# Refining a nanobody against a bacterial dehydratase

The target is a putative bacterial pterin-4-alpha-carbinolamine dehydratase, and the binder is a nanobody of 126 residues.

Target sequence: MVNDVQTPGGWDRIGERLRRRFEFPDFATAFAFMTKVAALAEELDHHPDWSNSYNVVEIELTSHDAGRLTDRDVEFAERINALT

Starting design: EVQLVESGGGVVQPGGSLRLSCAASGFTVSKSIMYWYRQAAGIERELIASIWLGVFISYVKSVKGRFTISRDNSENTMYLQMNSLRAEDTGLYYCAKYNALRDSLGGSGGDELQYWGQGTLVTVSS

A model of the two together, with the target as the first chain:
């Protein structure tokens, strides 16, 4: 049974992390998305663990200071979804 | 509270130069996506230059090679150096900041997708 009451659409909950893989048409589009996520991260003072390979962006969210998922991670994930 | 204040506009002859300033408060210029827009009479605002997180700079063709964005992090200020000015550069110049919090709520943001300054007037005439 998956406890996903707060799991935003498109994200997987893996332990105390939210994870989602995004694919884009090309590198420029993937990078523009990453740049908007970076701007959002600075506004929220909450930063992802993430990687990029060409047109693919993989994002993991957790609250490092708490050592677990918090509502901040859920909000960040929902806001990232809205940027797509 | 995010605030943007443009200054440095004025009257100059064709071929002249001006440097515009955008003093920012309530956010950090180098951590933001920022823009310069201009608006000529009777025309919608036109994006002319952008700087993304202090790293990636883009210009529209009409100003590329003549205008340069820069910033001073100690003053939290963005600049637009305008050289080789032409009559068609006349207009009200705005700086703007990407509103990531608004964009990340979804739906139409309209003018709220950016924070705007009040504008500074640039007039290029002989």
């Amino acid at each position: 049974m998956v406890n996903d009451v707060q799991t935003p659409g498109g994200w997987d909950r893996i332990g105390e992390r939210l994870r989602r893989r995004f694919e884009f048409p090309d590198f420029a589009t993937a990078f523009a998305f990453m740049t908007k996520v970076a701007a959002l991260a600075e506004e929220l003072d909450h930063h992802p663990d993430w990687s990029n390979s060409y047109n693919v962006v993989e994002i993991e969210l957790t609250s490092h200071d708490a050592g677990r998922l918090t509502d901040r991670d859920v909000e960040f994930a929902e806001r990232i979804n809205a940027l797509t | 509270e995010v605030q943007l204040v443009e200054s440095g506009g004025g009257v100059v002859q064709p071929g002249g130069s001006l440097r515009l300033s955008c003093a920012a408060s309530g956010f950090t210029v180098s951590k933001s996506i920022m823009y310069w827009y201009r608006q000529a009479a009777g025309i919608e605002r036109e994006l002319i230059a952008s700087i993304w997180l202090g790293v990636f700079i883009s210009y529209v063709k009409s100003v590329k090679g003549r205008f340069t964005i820069s910033r001073d992090n100690s003053e939290n200020t963005m600049y637009l150096q305008m050289n080789s000015l032409r009559a068609e550069d006349t207009g009200l110049y705005y700086c703007a900041k990407y509103n990531a919090l608004r964009d990340s709520l979804g739906g139409s943001g309209g003018d709220e997708l950016q924070y705007w300054g009040q504008g500074t007037l640039v007039t290029v005439s002989s």

All the complexes are modelled, so both structures and binding outcomes are predictions rather than measurements. Numbering runs sequentially along each chain and follows no antibody scheme.

The nanobody rests its three binding loops, CDR1 to CDR3, on a helical face of the target. In CDR1, Lys31 pairs with target Glu42, and Ile33 touches target Thr35 and Lys36. In CDR2, Trp52 and Leu53 meet target Thr35, while Phe56 reaches target Phe31. CDR3 residues from Lys97 to Ser104 cover a patch where the target's nonpolar Ala39, Leu40, Leu44 and Leu83 mix with charged Lys36, Glu43 and Arg79.

Each variant adds a mutation to the current lead, initially the starting design. The mutation is kept only if that variant takes the lead.

## Variant 1: S104W

Problem: Ser104 in CDR3 touches target Leu40, Arg79 and Leu83 and hydrogen-bonds to Arg79. Is tryptophan here predicted to compromise binding?

Solution: Yes, severely. The nanobody can no longer be placed reliably on the target. The bulky indole probably does not fit the space serine occupies.

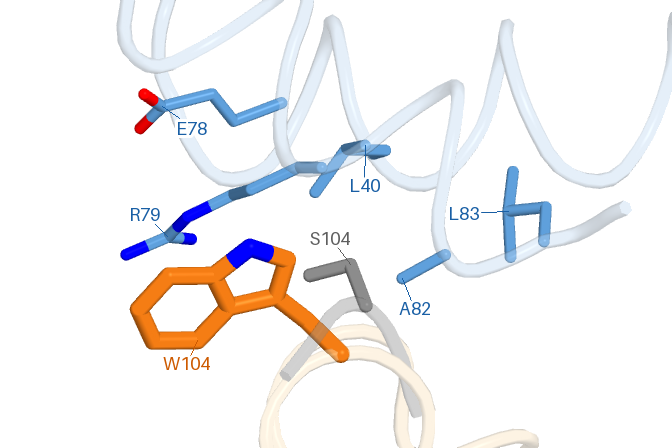
S104W, with the old side chain gray, the new one orange, and target residues including Leu40, Arg79 and Leu83 blue. The close-ups each come from a single predicted structure, whose polar contacts are dashed; only those that persist from model to model count as bonds in the text.

## Variant 2: D103Q

Problem: Asp103 in CDR3 forms a salt bridge with target Lys36 and touches target Leu83. Does glutamine improve or worsen predicted binding?

Solution: It worsens it greatly, and the modelled arrangement becomes uncertain. Glutamine is polar but neutral, so losing the charge that complements the lysine is a likely cause.

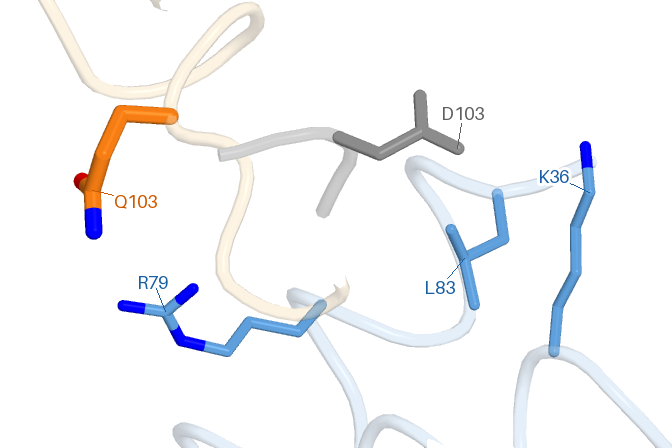
D103Q, laid onto the earlier design's pose, with target Lys36, Arg79 and Leu83.

## Variant 3: S104T

Problem: Threonine adds a methyl group to binder Ser104, the hydrogen-bond partner of target Arg79. Would this variant be expected to bind more weakly or more strongly than the current lead?

Solution: Far more weakly, by prediction. Threonine keeps serine's contacts, including the hydrogen bond, and binder Leu101 gains packing against target Arg79. The contacts do not explain the loss, though the branched side chain may strain the loop.

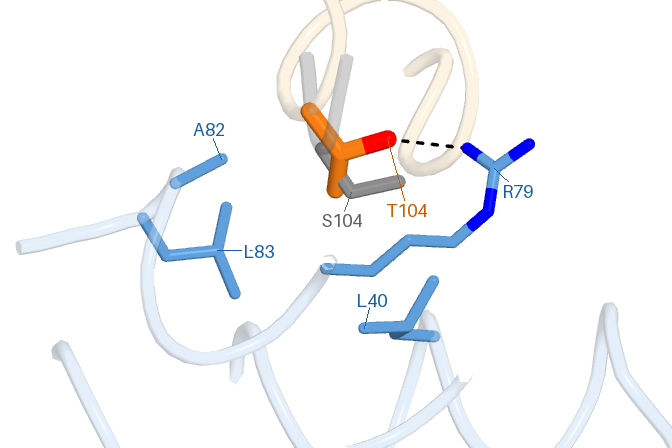
S104T with target Leu40, Arg79, Ala82 and Leu83.

## Variant 4: L53F

Problem: Leu53 in CDR2 lies against target Thr35. Does phenylalanine reduce the nanobody's predicted hold?

Solution: No, the modelled hold becomes firmer, and this variant becomes the current lead. Phe53 meets target Ala38, Ala39 and Glu42 in place of Thr35. Binder Trp52 takes over the contact with target Phe31 from binder Phe56. The binder also loses the salt bridge from Lys31 to target Glu42 and the contact from Leu101 to target Leu44. A flat ring covering the small alanines plausibly outweighs those losses.

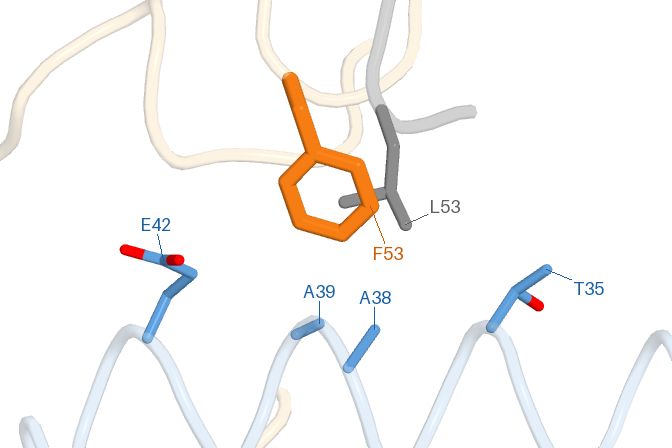
L53F with target Thr35, Ala38, Ala39 and Glu42.

## Variant 5: A100I

Problem: Ala100 in CDR3 sits against target Ala39 and Leu40. Could isoleucine weaken the modelled interaction?

Solution: Yes, it is predicted to weaken it. Ile100 keeps those neighbours and adds target Lys36, Glu43 and Leu83, but binder Ile33 loses target Ala39. The extra bulk may prop the surfaces apart even as it reaches more residues.

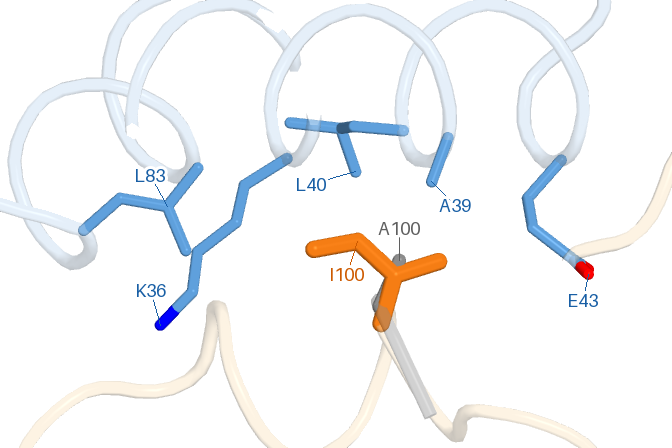
A100I with target Lys36, Ala39, Leu40, Glu43 and Leu83.

## Variant 6: Y98F

Problem: Tyr98 in CDR3 leans on target Lys36 and Ala39. Explain briefly how phenylalanine, which lacks only the hydroxyl, changes predicted binding.

Solution: It erodes it sharply, leaving no dependable model of the complex. The hydroxyl appears to matter, although it shows no hydrogen bond to the target.

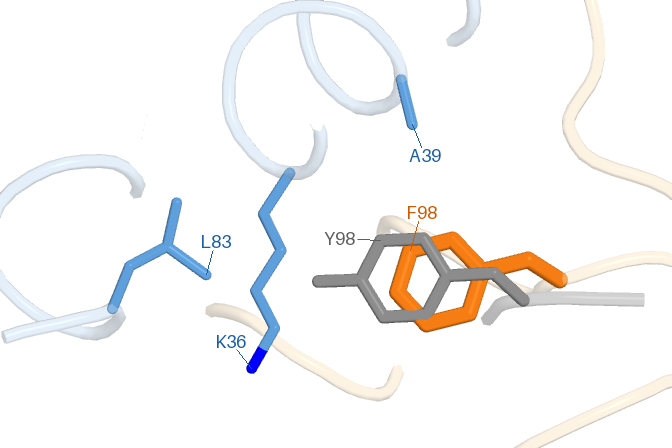
Y98F with target Lys36, Ala39 and Leu83.

## Variant 7: I33H

Problem: In the current lead, Ile33 of CDR1 touches target Thr35 and Ala39. Does histidine compromise predicted binding?

Solution: Yes, badly. His33 keeps both neighbours, while binder Trp52 loses target Phe31. A polar ring probably suits the methyl groups of threonine and alanine less well than an aliphatic chain does.

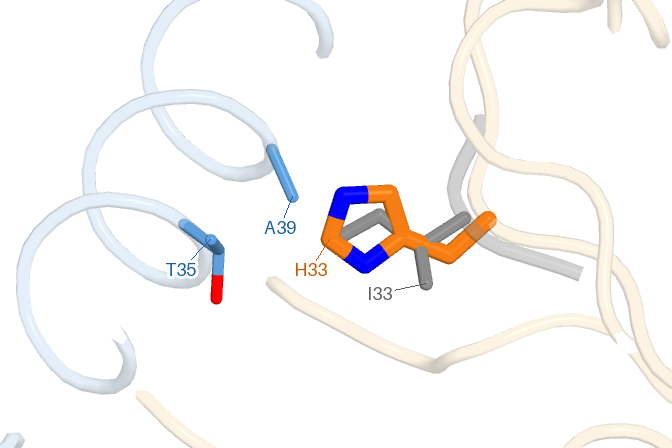
I33H with target Thr35 and Ala39.

## Variant 8: S104I

Problem: Binder Ser104 still lies among target Leu40, Arg79 and Leu83. Does isoleucine improve or worsen computed binding?

Solution: It worsens it by a wide margin, and the nanobody's position becomes unclear. Isoleucine matches the leucines chemically, but its larger, branched shape probably fits poorly, and it has no hydroxyl for the arginine.

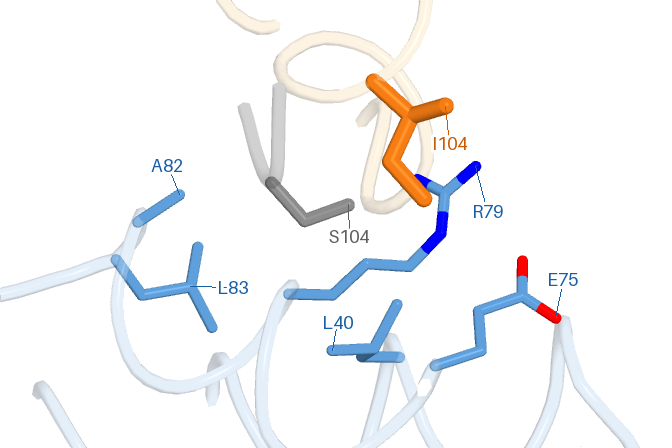
S104I, laid onto the earlier design's pose, near target Leu40, Arg79 and Leu83.

## Variant 9: L101S

Problem: Leu101 in CDR3 touches target Glu43, and its backbone hydrogen-bonds to target Arg79. Would serine make predicted binding weaker or stronger?

Solution: Much weaker, most likely, and no trustworthy arrangement emerges. Serine has the same backbone atoms, which suggests that leucine's side chain contributes by packing or by positioning the loop.

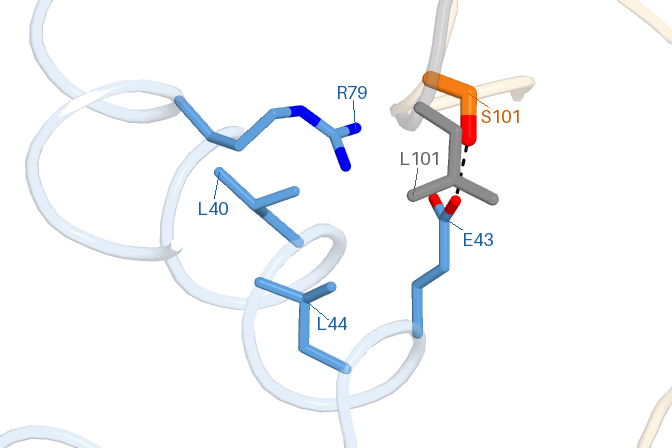
L101S with target Leu40, Glu43, Leu44 and Arg79.

## Variant 10: D103M

Problem: Binder Asp103 has a charged target partner, Lys36, and a nonpolar one, Leu83. Does methionine loosen the computed hold?

Solution: Yes, drastically, and the model settles on no clear placement. Methionine could suit the leucine but, like glutamine, cannot form the salt bridge, which again points to charge.

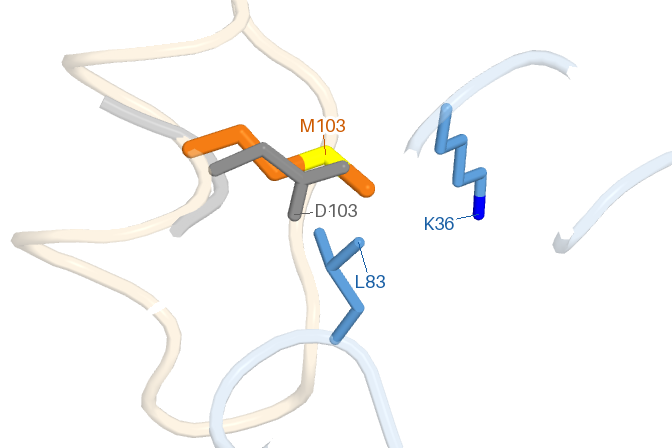
D103M with target Lys36 and Leu83.

## Variant 11: S104T

Problem: Threonine again replaces binder Ser104 beside target Leu40, Arg79 and Leu83, now with L53F present. Could it weaken the modelled interaction?

Solution: Yes, the predicted loss is again large. The local contacts and hydrogen bond survive, and binder Leu101 adds packing against target Leu44 and Arg79. The cost seems to lie in something the contacts miss, perhaps loop geometry.

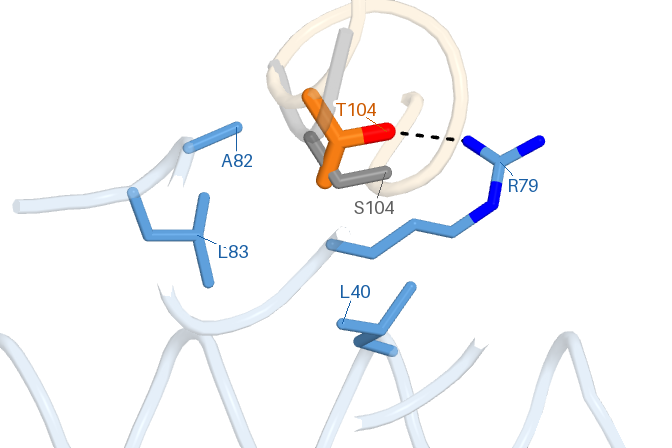
S104T beside target Leu40, Arg79, Ala82 and Leu83.

## Variant 12: S104W

Problem: Binder Ser104, hydrogen-bonded to target Arg79, becomes tryptophan in the L53F lead. How does predicted binding change?

Solution: It falls steeply, and the complex is again poorly defined. The change in CDR2 apparently makes no room for an indole in CDR3.

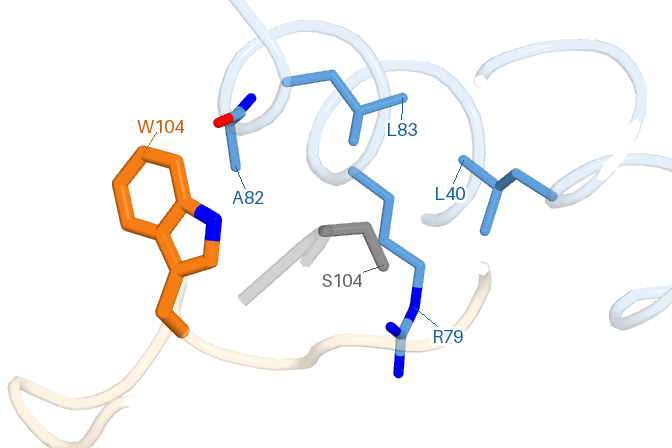
S104W, laid onto the earlier design's pose, with target Leu40, Arg79, Ala82 and Leu83.

## Variant 13: L101G

Problem: Glycine removes the side chain of binder Leu101, which contacts target Glu43 and bonds through its backbone to target Arg79. Does this compromise predicted binding?

Solution: Yes, heavily, and the new contacts cannot be assigned with confidence. As with serine, lost packing is a plausible cause, and glycine may also make the loop too flexible.

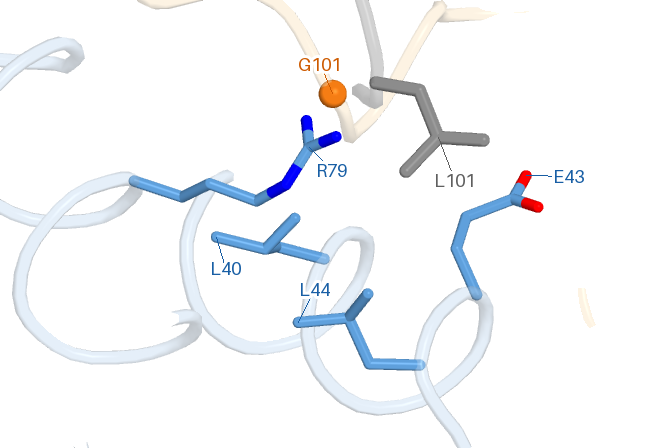
L101G, laid onto the earlier design's pose, with target Leu40, Glu43, Leu44 and Arg79.

## Variant 14: I33L

Problem: Ile33 in CDR1 rests on target Thr35 and Ala39. Does its isomer leucine improve or worsen predicted binding?

Solution: It improves it, making I33L/L53F the current lead. Leu33 touches the same residues. Binder Trp52 loses target Phe31, as it does with histidine, so the contacts cannot explain the opposite outcomes. Leucine stays nonpolar and branches farther from the backbone, which may ease the fit.

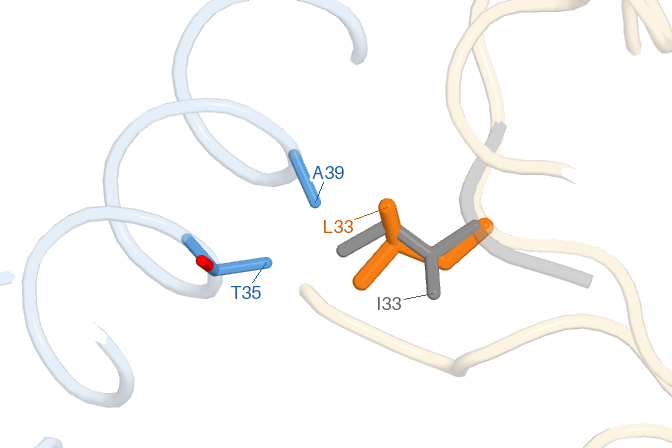
I33L with target Thr35 and Ala39.

## Variant 15: A100H

Problem: Binder Ala100 faces target Ala39 and Leu40. Would a histidine variant be expected to bind more weakly or more strongly?

Solution: Far more weakly, in the prediction, with no convincing placement on the target. Taken with isoleucine, this suggests that the loop passes too close to the helix for a large side chain.

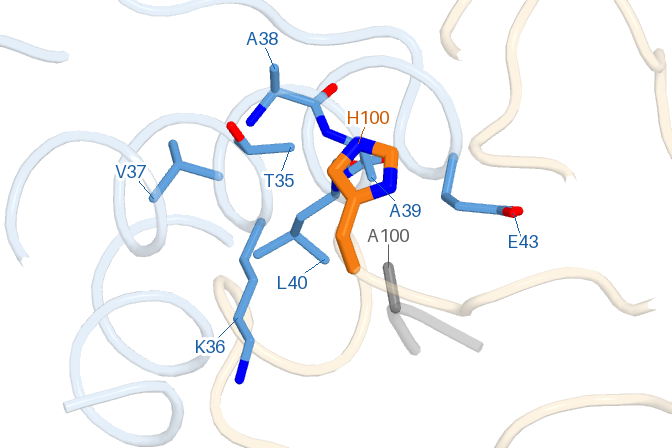
A100H, laid onto the earlier design's pose, near target Lys36, Ala39, Leu40 and Glu43.

## Variant 16: D103E

Problem: Binder Asp103 pairs with target Lys36 and touches target Leu83. Does glutamate, one methylene longer, reduce the predicted hold?

Solution: Yes, though the drop is less severe than with the neutral replacements. Glu103 keeps the salt bridge and leucine contact and now also lies against the lysine, while binder Leu105 reaches target Arg79. The charge probably preserves the arrangement, with aspartate's shorter reach fitting better.

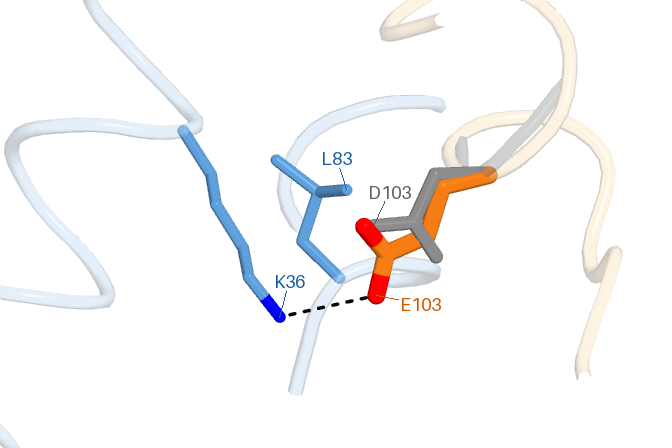
D103E with target Lys36 and Leu83.

## Variant 17: Y98F

Problem: Binder Tyr98 still contacts target Lys36 and Ala39. Could phenylalanine weaken the modelled interaction of the I33L/L53F lead?

Solution: Yes, a large loss is predicted. This time the ring keeps both contacts, but binder Ser104 parts from target Leu83. The hydroxyl may help shape CDR3, although the contacts do not show how.

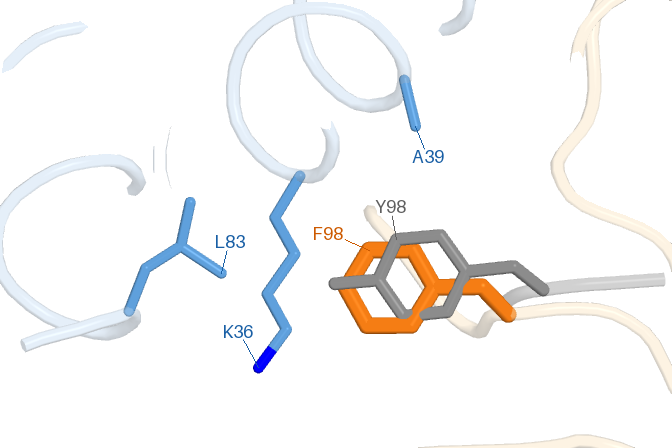
Y98F beside target Lys36, Ala39 and Leu83.

## Variant 18: F53S

Problem: Phe53 in CDR2 covers target Ala38, Ala39 and Glu42. Explain briefly how serine changes computed binding.

Solution: It erodes it severely. Ser53 makes no consistent contact with the target. Binder Trp52 gains target Ala38, but binder Leu33 loses target Thr35 and Ala39. The phenylalanine ring seems both to cover the helix and to help seat CDR1.

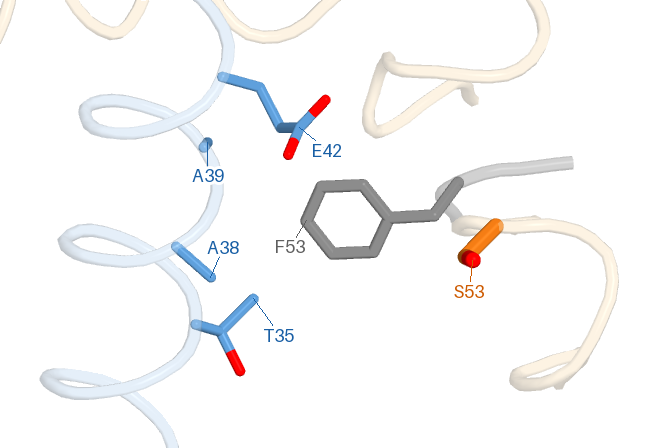
F53S with target Thr35, Ala38, Ala39 and Glu42.

## The resulting design

The best design overall is I33L/L53F. It is predicted to bind far better than the starting design, and its interface is modelled with confidence.

Final sequence: EVQLVESGGGVVQPGGSLRLSCAASGFTVSKSLMYWYRQAAGIERELIASIWFGVFISYVKSVKGRFTISRDNSENTMYLQMNSLRAEDTGLYYCAKYNALRDSLGGSGGDELQYWGQGTLVTVSS

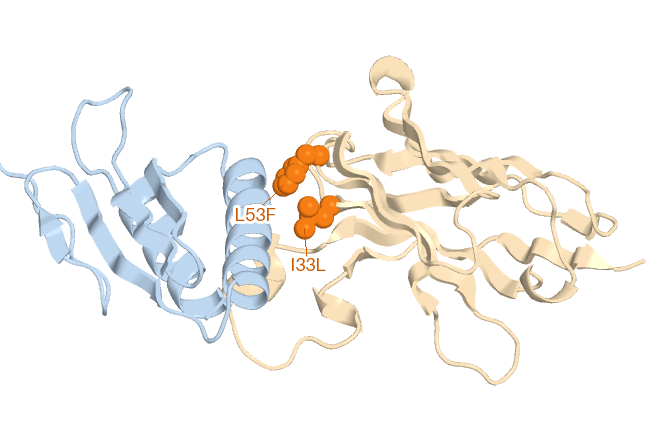
The whole final complex, with the target pale blue, the binder pale orange and the I33L/L53F side chains as orange spheres.

## What this target wants

Around target Thr35, Ala38 and Ala39, the predictions favor well-shaped nonpolar side chains. Binder position 53 does best with phenylalanine's broad ring and position 33 with leucine. The polar replacements tried at these positions fare poorly.

In CDR3, they favor the starting residues over every alternative tried: tyrosine with its hydroxyl at 98, a small alanine at 100, leucine at 101 against target Glu43, a short acidic aspartate at 103 for target Lys36, and a compact serine at 104 for target Arg79. Binder Lys97 also keeps a salt bridge with target Glu43, though no variant tests it.

The predictions argue against adding bulk at binder positions 100 or 104, shrinking 53 or 101, neutralizing 103, or removing the hydroxyl at 98. On this surface, a side chain of the proper size and chemistry appears to matter more than one that touches extra neighbours.